# Fitting an antibody to a putative prophage repressor

How does an antibody grip a surface where oily side chains lie among charged ones? This site on a putative prophage repressor from the Terrabacteria group has strands bearing leucine, isoleucine and tyrosine, bordered by loops rich in acidic residues. A binder must cover the nonpolar parts while finding partners for the polar groups it takes out of water.

The target, possibly a single domain of the protein: MIVREQNTARNGDIVVALLDGEEATVKRFYKERDYIRLQPENNYMEPIYSQNVTILGKVVGLYRRL

The starting antibody Fv: VH: EVKLVESGGGLVKPGGSLKLSCAASGFTLTYQLISWVRQTPEKRLEWVATILTNSGLLYSLDSVKGRFTFFRDNARNTLYLQMSSLRSEDTAMYFCSRSYGPRPLEYWGQGTLVTVSS VL: DVLMTQTPLSLPVGLGDQASISCRSSQSVLDSDGDNYLEWYLQKPGQSPKLLIYKASNRASGVPDRFSGSGSGTDFTLKISRVEAEDLGVYYCFQSGGDEYTFGGGTKLEIK

Predicted starting complex, target first:
């Protein structure tokens, strides 16, 4: 996972984010009208709805073996 | 499987109080978006409030402000609606509902009936 | 407050017919993100509402492709291309584009 350090995000970006200044997560970022939705890539994890999200970076690449 | 079960409804006189429960199973009430919606005897649907479970009340109807309060019990995985100063127009079937991903109000409970009558 | 006006209030149809239900909002529900915050729900007798369409035109999981939503801003339409008995009930539109969320008054789809 290759991460560019930045404190902003666009909808659909995969970000590294802090929830309530404490818990880190990697999710797709969506800015909704009054909160941020952090959407998991898989269907087994739960979406996160929060007003207190700090962006640490954007995932700009990943390694995988085919 | 995601389930929501409302309870605590009943018959109450005007000016009275009632506490409704929204018990969740299949997911934890952490960082979730939960709404209360009521259906009047005339079958009209009326959104009541939306709660960010880690932040608190986001929005509610003006007519319930100061009368309805919301709180969560993490140990019981349950969201509560404390109603006070009840009026006849609060008579309805009360549902809690969970938004999921981009879809608002996707999961609904079966409702609990509140009747406010003299 | 955003008023949601549905027409018709009652829609008698024959099985296999097309049906069209209109929803008009008093204010635009189109957000700066490009999405219309407008949903359609079906409530069958004795049941809780079920999500059919979200953000004006996207079918929810498990919803047949005979259901389609269209429109933008203030004018929205739900179409059912071939009505089946399981489609009967009351249809509600819903907006979440403001600080208070609003349902339409409902449209009862019934056999003529």
């Amino acid at each position: 996972m290759i991460v560019r350090e930045q404190n902003t995000a666009r909808n659909g970006d995969i970000v590294v984010a802090l929830l309530d200044g404490e818990e880190a997560t990697v999710k797709r970022f969506y800015k909704e009208r009054d909160y941020i939705r952090l959407q998991p890539e898989n269907n087994y994890m739960e979406p996160i709805y929060s007003q207190n999200v700090t962006i640490l970076g954007k995932v700009v690449g990943l390694y995988r073996r085919l | 499987e995601v389930k929501l079960v409302e309870s605590g409804g009943g018959l109450v006189k005007p000016g009275g109080s009632l506490k409704l429960s929204c018990a969740a199973s299949g997911f934890t009430l952490t960082y979730q978006l939960i709404s209360w919606v009521r259906q009047t005897p005339e079958k009209r649907l009326e959104w009541v409030a939306t709660i960010l479970t880690n932040s608190g009340l986001l929005y509610s109807l003006d007519s319930v402000k100061g009368r309805f309060t919301f709180f969560r019990d993490n140990a019981r995985n349950t969201l509560y609606l404390q109603m006070s100063s009840l009026r006849s127009e609060d008579t309805a079937m009360y549902f809690c509902s969970r938004s999921y991903g981009p879809r608002p109000l996707e999961y609904w409970g079966q409702g609990t009936l509140v009747t406010v009558s003299s | 407050d955003v008023l949601m006006t549905q027409t018709p209030l009652s829609l008698p149809v024959g099985l296999g017919d097309q049906a069209s239900i209109s929803c008009r909002s008093s204010q635009s529900v189109l957000d700066s993100d490009g999405d219309n915050y407008l949903e359609w729900y079906l409530q069958k007798p004795g049941q809780s509402p079920k999500l059919l369409i979200y953000k004006a035109s996207n079918r929810a999981s498990g919803v047949p492709d005979r259901f389609s939503g269209s429109g933008s801003g203030t004018d929205f339409t739900l179409k059912i291309s071939r009505v089946e008995a399981e489609d009967l009930g009351v249809y509600y539109c819903f907006q979440s584009g403001g600080d208070e969320y609003t349902f339409g008054g409902g449209t009862k789809l019934e056999i003529k």

Residues are numbered sequentially along each chain, not by an antibody convention. All structures and binding effects described here are computed rather than measured. Each variant is made from, and compared with, the parent sequence, meaning the best design so far.

## The heavy-chain loops

Heavy-chain S55, in CDR-H2, only grazes target Q51. Does S55P leave the target bound more firmly than the parent sequence does?

No, less firmly, by prediction. The variant has no reliable modelled placement, so its contacts are unknown. Proline restricts the backbone and removes its amide hydrogen, which may distort this loop.

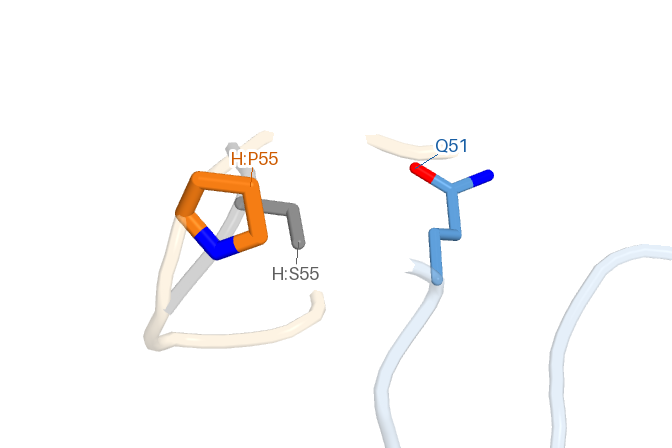
Heavy-chain S55P is overlaid on the parent's pose near target Q51, with the old side chain gray, the new one orange and target residues blue. In every panel, a dashed line is a polar contact in that particular model; the text goes by what most predictions agree on, which may be fewer bonds.

Heavy-chain Y31, in CDR-H1, rests against target L19, D20, I48 and S50, hydrogen-bonds to D20 and pairs backbone to backbone with Y49. Light-chain D31 brushes target R33. Would heavy-chain Y31R/light-chain D31N tighten or loosen the grip?

Neither, the prediction suggests. The arginine keeps the backbone pairing, lies against target L19 and I48, and forms salt bridges with D20 and E23. The asparagine finds no lasting partner. Charge pairing may make up for the lost ring.

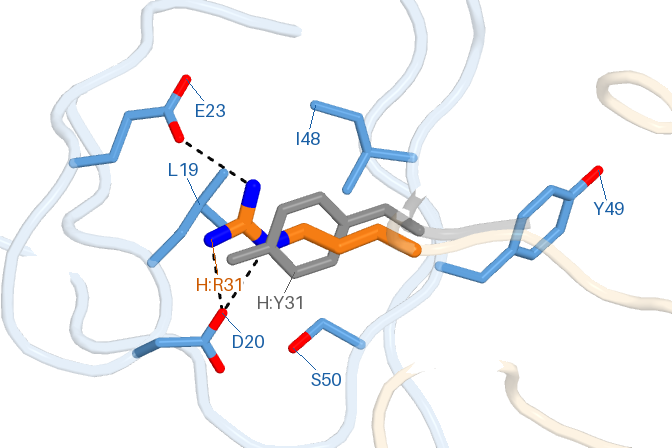
Heavy-chain Y31R is shown with target L19, D20, E23 and I48.

Heavy-chain G101, in CDR-H3, hydrogen-bonds through its backbone to target R37 and Y49. Is G101D worth making?

Not for binding, as no change is expected. The bond to target Y49 stays, that to R37 goes, and the aspartate sits near the like-charged E32. Light-chain K55, however, no longer lies close to target R37, so one repulsion may simply replace another.

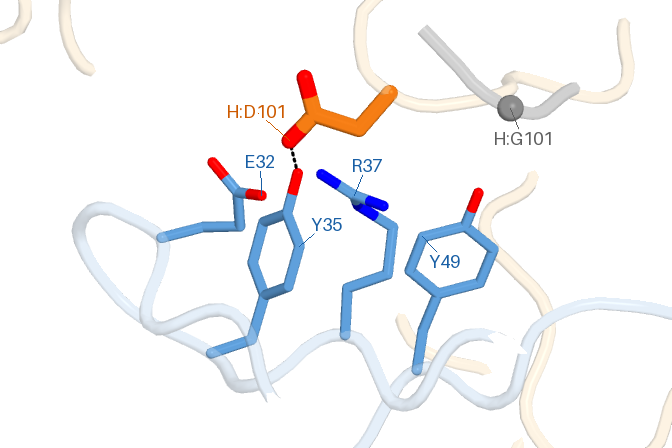
Heavy-chain G101D appears among target E32, Y35, R37 and Y49, with the parent overlaid on the new pose.

Heavy-chain L52, in CDR-H2, nestles against target Y35, Y49 and Q51, while heavy-chain P102, in CDR-H3, leans on target R37. Is the target held more firmly with L52Q/P102D?

No, a weaker hold is predicted, with no dependable bound arrangement. Both swaps put polar groups where nonpolar ones were packed, a plausible cost, though their effects cannot be separated.

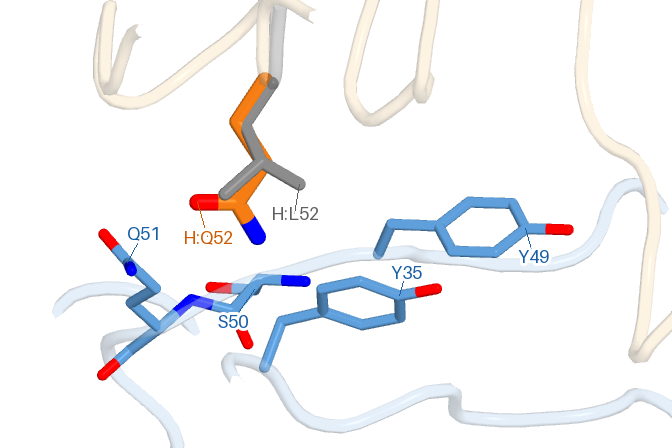
Heavy-chain L52Q is overlaid on the parent's pose beside target Y35, Y49 and Q51.

## Around target D20 and D34

Heavy-chain Y31 covers the patch around target L19 and I48, and heavy-chain N54 just reaches target D20. Would Y31W/N54Y tighten or loosen the grip?

Loosen it, according to the prediction, which settles on no clear placement. The larger rings may crowd the area around target D20.

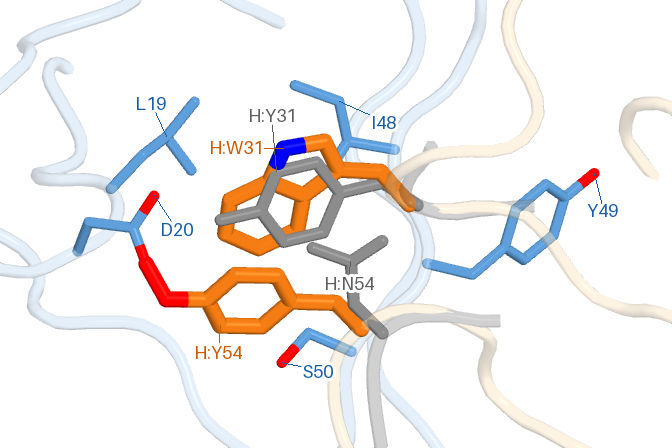
Heavy-chain Y31W/N54Y is shown with target L19, D20, I48 and S50.

Heavy-chain S55 skims target Q51, and heavy-chain L58, also in CDR-H2, lies against target D34 and Y35. Is S55T/L58R worthwhile?

Not for binding, which is expected to stay about level. The arginine forms a salt bridge with target D34, the threonine has no stable contact, and the antibody sits differently. The bridge may offset the lost packing, but the shift makes that uncertain.

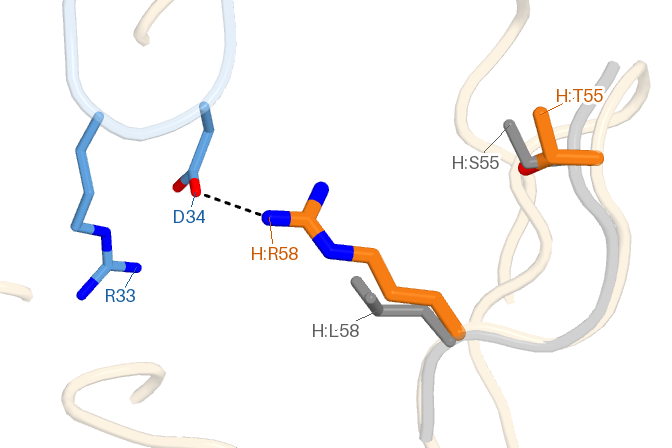
Heavy-chain S55T/L58R appears with target R33 and D34, with the parent overlaid on the new pose.

Heavy-chain Y31 hydrogen-bonds to target D20, and the backbone of heavy-chain G101 to target R37 and Y49. Does Y31F/G101N give a firmer hold?

No, the modelled hold is about as firm. Phenylalanine preserves the packing and backbone pairing, while heavy-chain N54 takes over bonding to target D20. The new asparagine rests on target R37 and keeps the backbone bond to Y49, and light-chain K55 is no longer near that arginine. The tyrosine hydroxyl seems dispensable here.

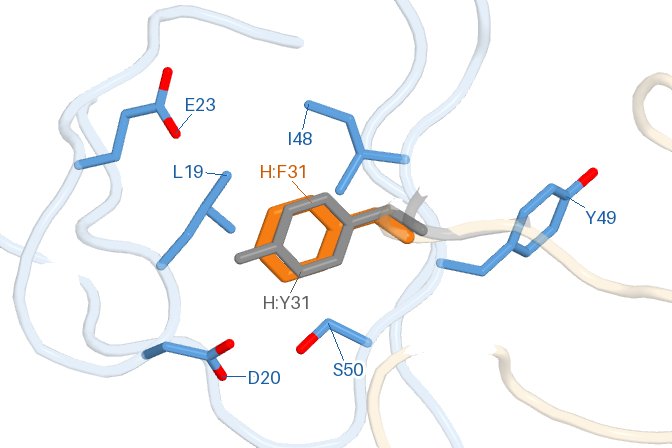
Heavy-chain Y31F is shown beside target L19, D20, I48 and Y49.

Would heavy-chain Y31W alone, enlarging the ring that meets target L19, D20, I48 and S50, tighten or loosen the grip?

It is predicted to loosen it, and no trustworthy pose emerges. Since phenylalanine and flexible arginine are tolerated in their variants, tryptophan's broad, rigid shape is the likely difficulty.

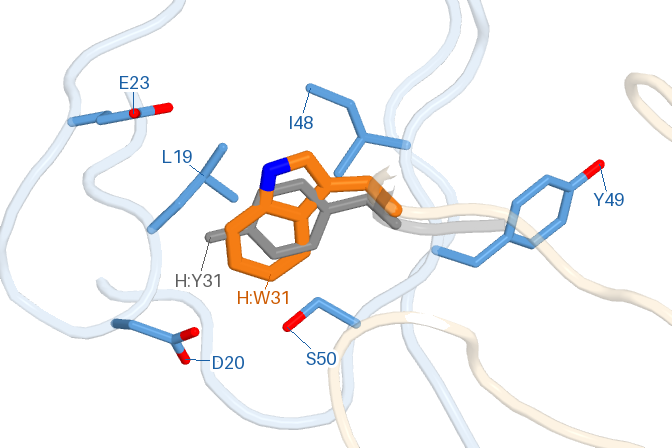
Heavy-chain Y31W is shown with target L19, D20, E23 and I48.

Heavy-chain L58 contacts target D34 and Y35, while light-chain D99, in CDR-L3, lightly touches target R33. Is heavy-chain L58R/light-chain D99I worth it?

Probably not, as binding is predicted to fall, with the placement unresolved. Heavy-chain L58R is tolerated alongside S55T, so suspicion falls on removing an acid near target R33, although that swap is not isolated.

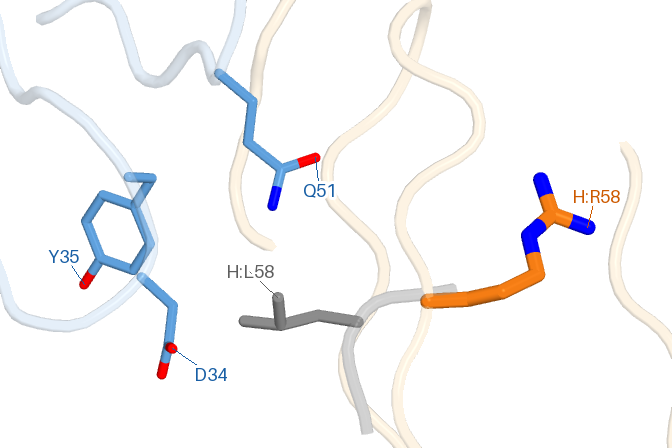
Heavy-chain L58R is overlaid on the parent's pose near target D34, Y35 and Q51.

## CDR-H3 and its neighbors

The ring of heavy-chain Y100 lies against target P47. Does Y100D leave the target more firmly bound?

No, about as firmly, by computation. Aspartate still meets target P47, though heavy-chain G101 loses its backbone bond to target R37. In this parent sequence, the contact apparently does not require a ring.

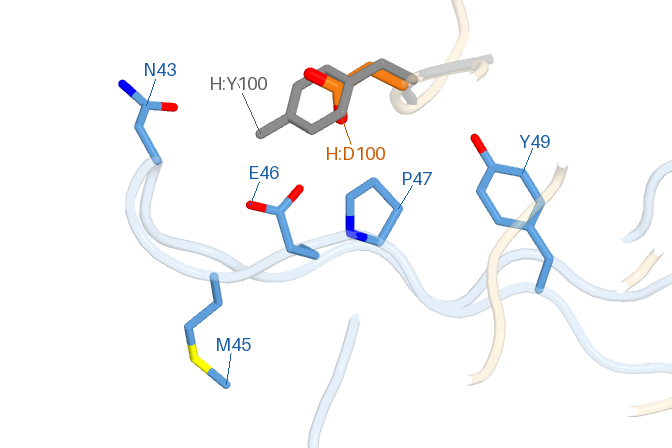
Heavy-chain Y100D is shown with target M45, E46, P47 and Y49.

Heavy-chain R98 forms a salt bridge with target E46, and heavy-chain S99 scarcely reaches target Y49. Would R98K/S99T tighten or loosen the grip?

Tighten it, the prediction says, and both swaps enter the parent sequence. Lysine keeps the bridge, while threonine presses against target Y49 and bonds to it through the backbone. Heavy-chain Y100 gains contact with target E46, and target R37 loses both its bond to heavy-chain G101 and its closeness to light-chain K55. Threonine's extra methyl group may improve the fit, but the credit belongs to the pair.

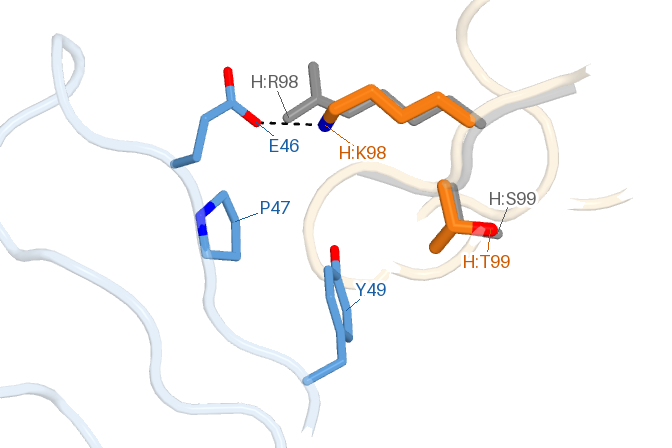
Heavy-chain R98K/S99T is shown with target E46, P47 and Y49.

Heavy-chain P102 rests on target R37, whereas heavy-chain E106 has no lasting target contact. Is P102G/E106A worth making?

Probably not, since weaker binding is predicted. No convincing complex is available to inspect, but losing both a rigid residue and a charge could unsettle CDR-H3.

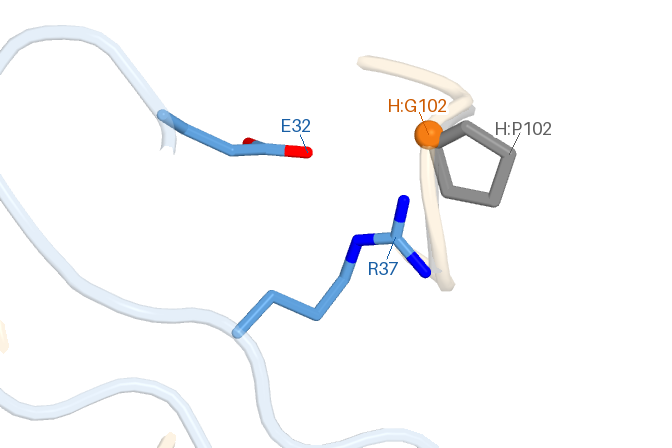
Heavy-chain P102G is shown near target E32 and R37.

Heavy-chain Y31 spans target L19, D20, I48 and S50. Heavy-chain Y59 lies against target D34 and hydrogen-bonds to it and to R33. Does Y31H/Y59P hold the target more firmly?

No, less firmly in the prediction. Histidine retains only the packing with target I48 and the backbone pairing with Y49, and proline hardly reaches D34. Heavy-chain L52 trades target Y35 for S50, and light-chain K55 again approaches target R37. Thinner contact at either swapped position could explain the decline.

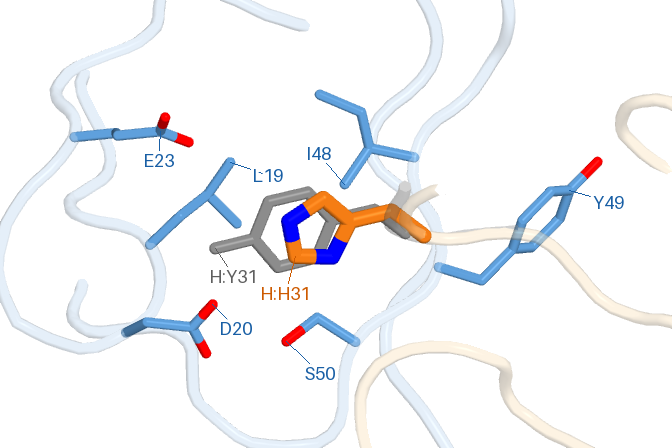
Heavy-chain Y31H is shown among target L19, D20, I48 and Y49.

Would heavy-chain P102G alone, removing the ring that meets target R37, tighten or loosen the grip?

A looser grip is predicted. Glycine only brushes target R37, and heavy-chain Y100 loses its packing with target E46. Proline probably supplies both contact surface and loop stiffness.

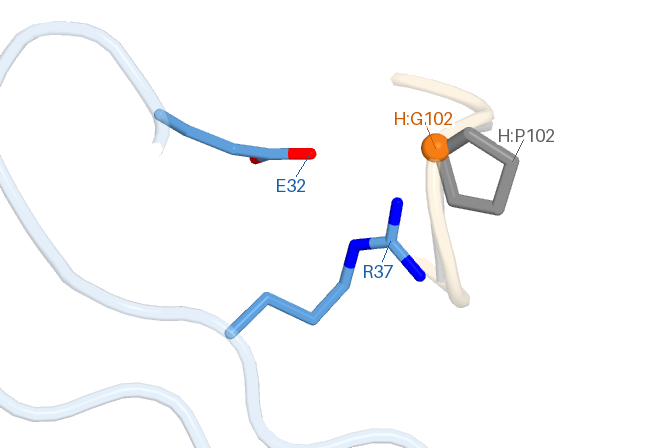
The single swap heavy-chain P102G appears beside target E32 and R37.

Heavy-chain E106 makes no consistent contact with the target. Is E106A worthwhile by itself?

Probably not, as predicted binding falls sharply and no reliable placement remains. Target contacts do not explain this. The glutamate may support CDR-H3 through interactions within the antibody.

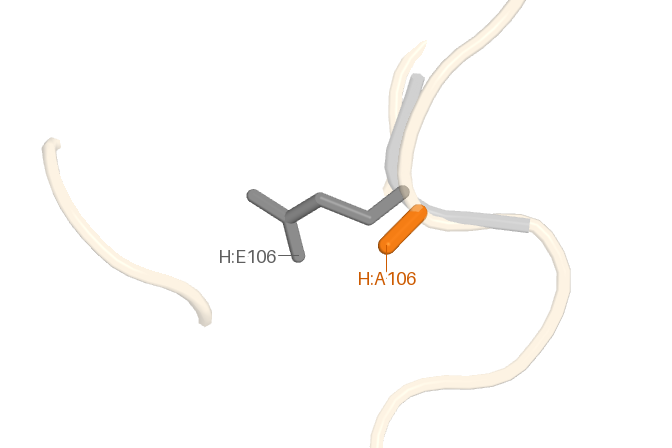
Heavy-chain E106A is overlaid on the parent's pose, with no target residue close enough to draw.

Heavy-chain P104, in CDR-H3, has no regular partner on the target. Does P104Q leave the target bound more firmly?

Yes, far more firmly by prediction, and the swap joins the parent sequence. Glutamine makes no steady contact either, but its neighbors gain hydrogen bonds. Heavy-chain Y100 bonds to the backbone of target M45 and, through its own backbone, to target Y49. The backbone of heavy-chain P102 bonds to target Y35. Meanwhile, heavy-chain Y100 stops packing with target E46, and light-chain G98 loses its bond to target R33. Replacing this proline may free the loop to settle against the target.

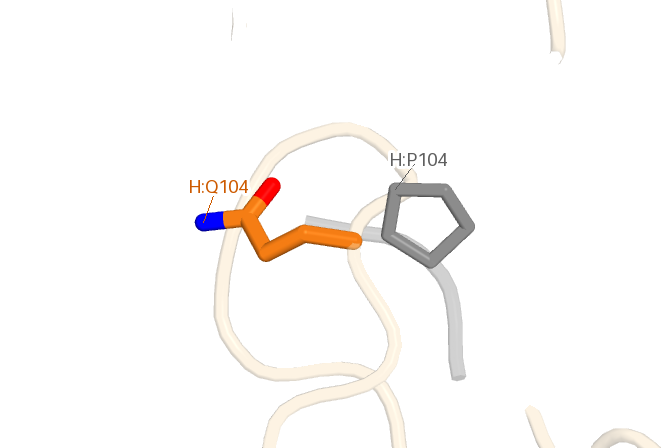
Heavy-chain P104Q is shown with no target residue near enough to draw.

Heavy-chain P102 now bonds to target Y35 as well as touching R37, and light-chain G98 grazes target R33. Would heavy-chain P102G/light-chain G98S tighten or loosen the grip?

Loosen it, by prediction. The serine's backbone bonds to target R33, and heavy-chain Y100 gains bonds to target R37 and Q39. However, the new glycine has no stable contact, and heavy-chain F27, L52 and T99 lose packing with target E46, Y35 and Y49, respectively. Given its effect alone, heavy-chain P102G is the likelier cause.

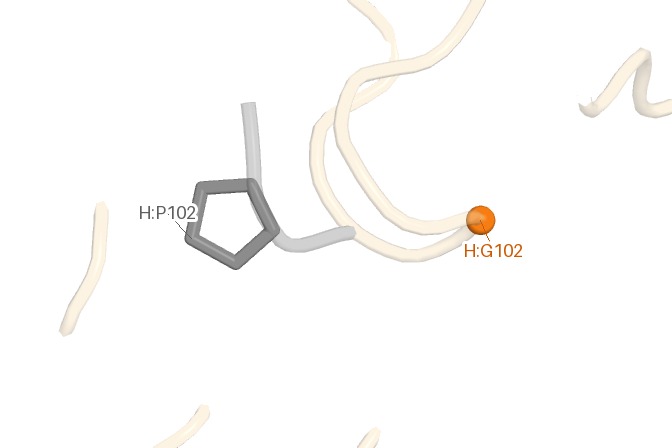
Heavy-chain P102G is shown with the parent overlaid on the new pose and no target residue close enough to draw.

## The whole interface

The best design carries heavy-chain R98K/S99T/P104Q and an unchanged light chain. It is predicted to bind far better than the start, with moderate confidence in the modelled interface.

Its sequence: VH: EVKLVESGGGLVKPGGSLKLSCAASGFTLTYQLISWVRQTPEKRLEWVATILTNSGLLYSLDSVKGRFTFFRDNARNTLYLQMSSLRSEDTAMYFCSKTYGPRQLEYWGQGTLVTVSS VL: DVLMTQTPLSLPVGLGDQASISCRSSQSVLDSDGDNYLEWYLQKPGQSPKLLIYKASNRASGVPDRFSGSGSGTDFTLKISRVEAEDLGVYYCFQSGGDEYTFGGGTKLEIK

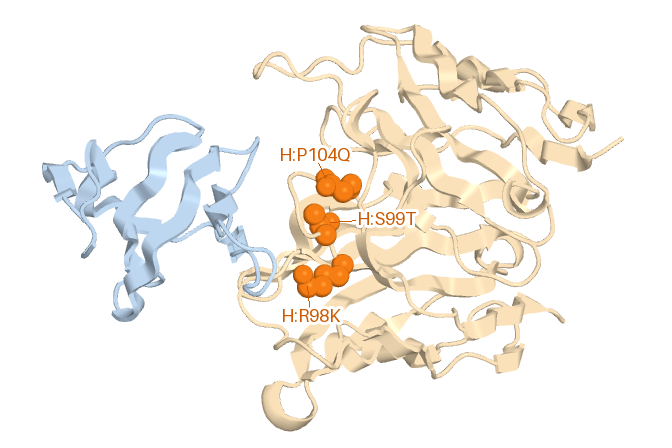
The final complex shows the target in pale blue and the binder in pale orange, with side chains that differ from the start as orange spheres.

What does this target want from a binder?

The predictions favor backbone hydrogen bonds surrounded by close packing. Target Y49 is central, bonding to the backbones of heavy-chain Y31, T99, Y100 and G101, while heavy-chain L33 and L52 cover both it and target Y35. Heavy-chain position 31 suits a side chain that reaches target L19 and I48, as tyrosine, phenylalanine and arginine do. Around this core, heavy-chain Y59 hydrogen-bonds to target D34, and heavy-chain K98, heavy-chain R103 and light-chain D31 offer opposite charges to target E46, E32 and R33, respectively.

In heavy-chain CDR-H3, the predictions favor lysine and threonine together at 98 and 99, proline at 102, glutamine over proline at 104, and glutamate at 106. They argue against heavy-chain tryptophan at 31, proline at 55, glycine at 102 and alanine at 106. Variants whose new side chains add salt bridges show no predicted gain, whereas the largest effects arise at positions without steady target contact, probably through the shape of the loop.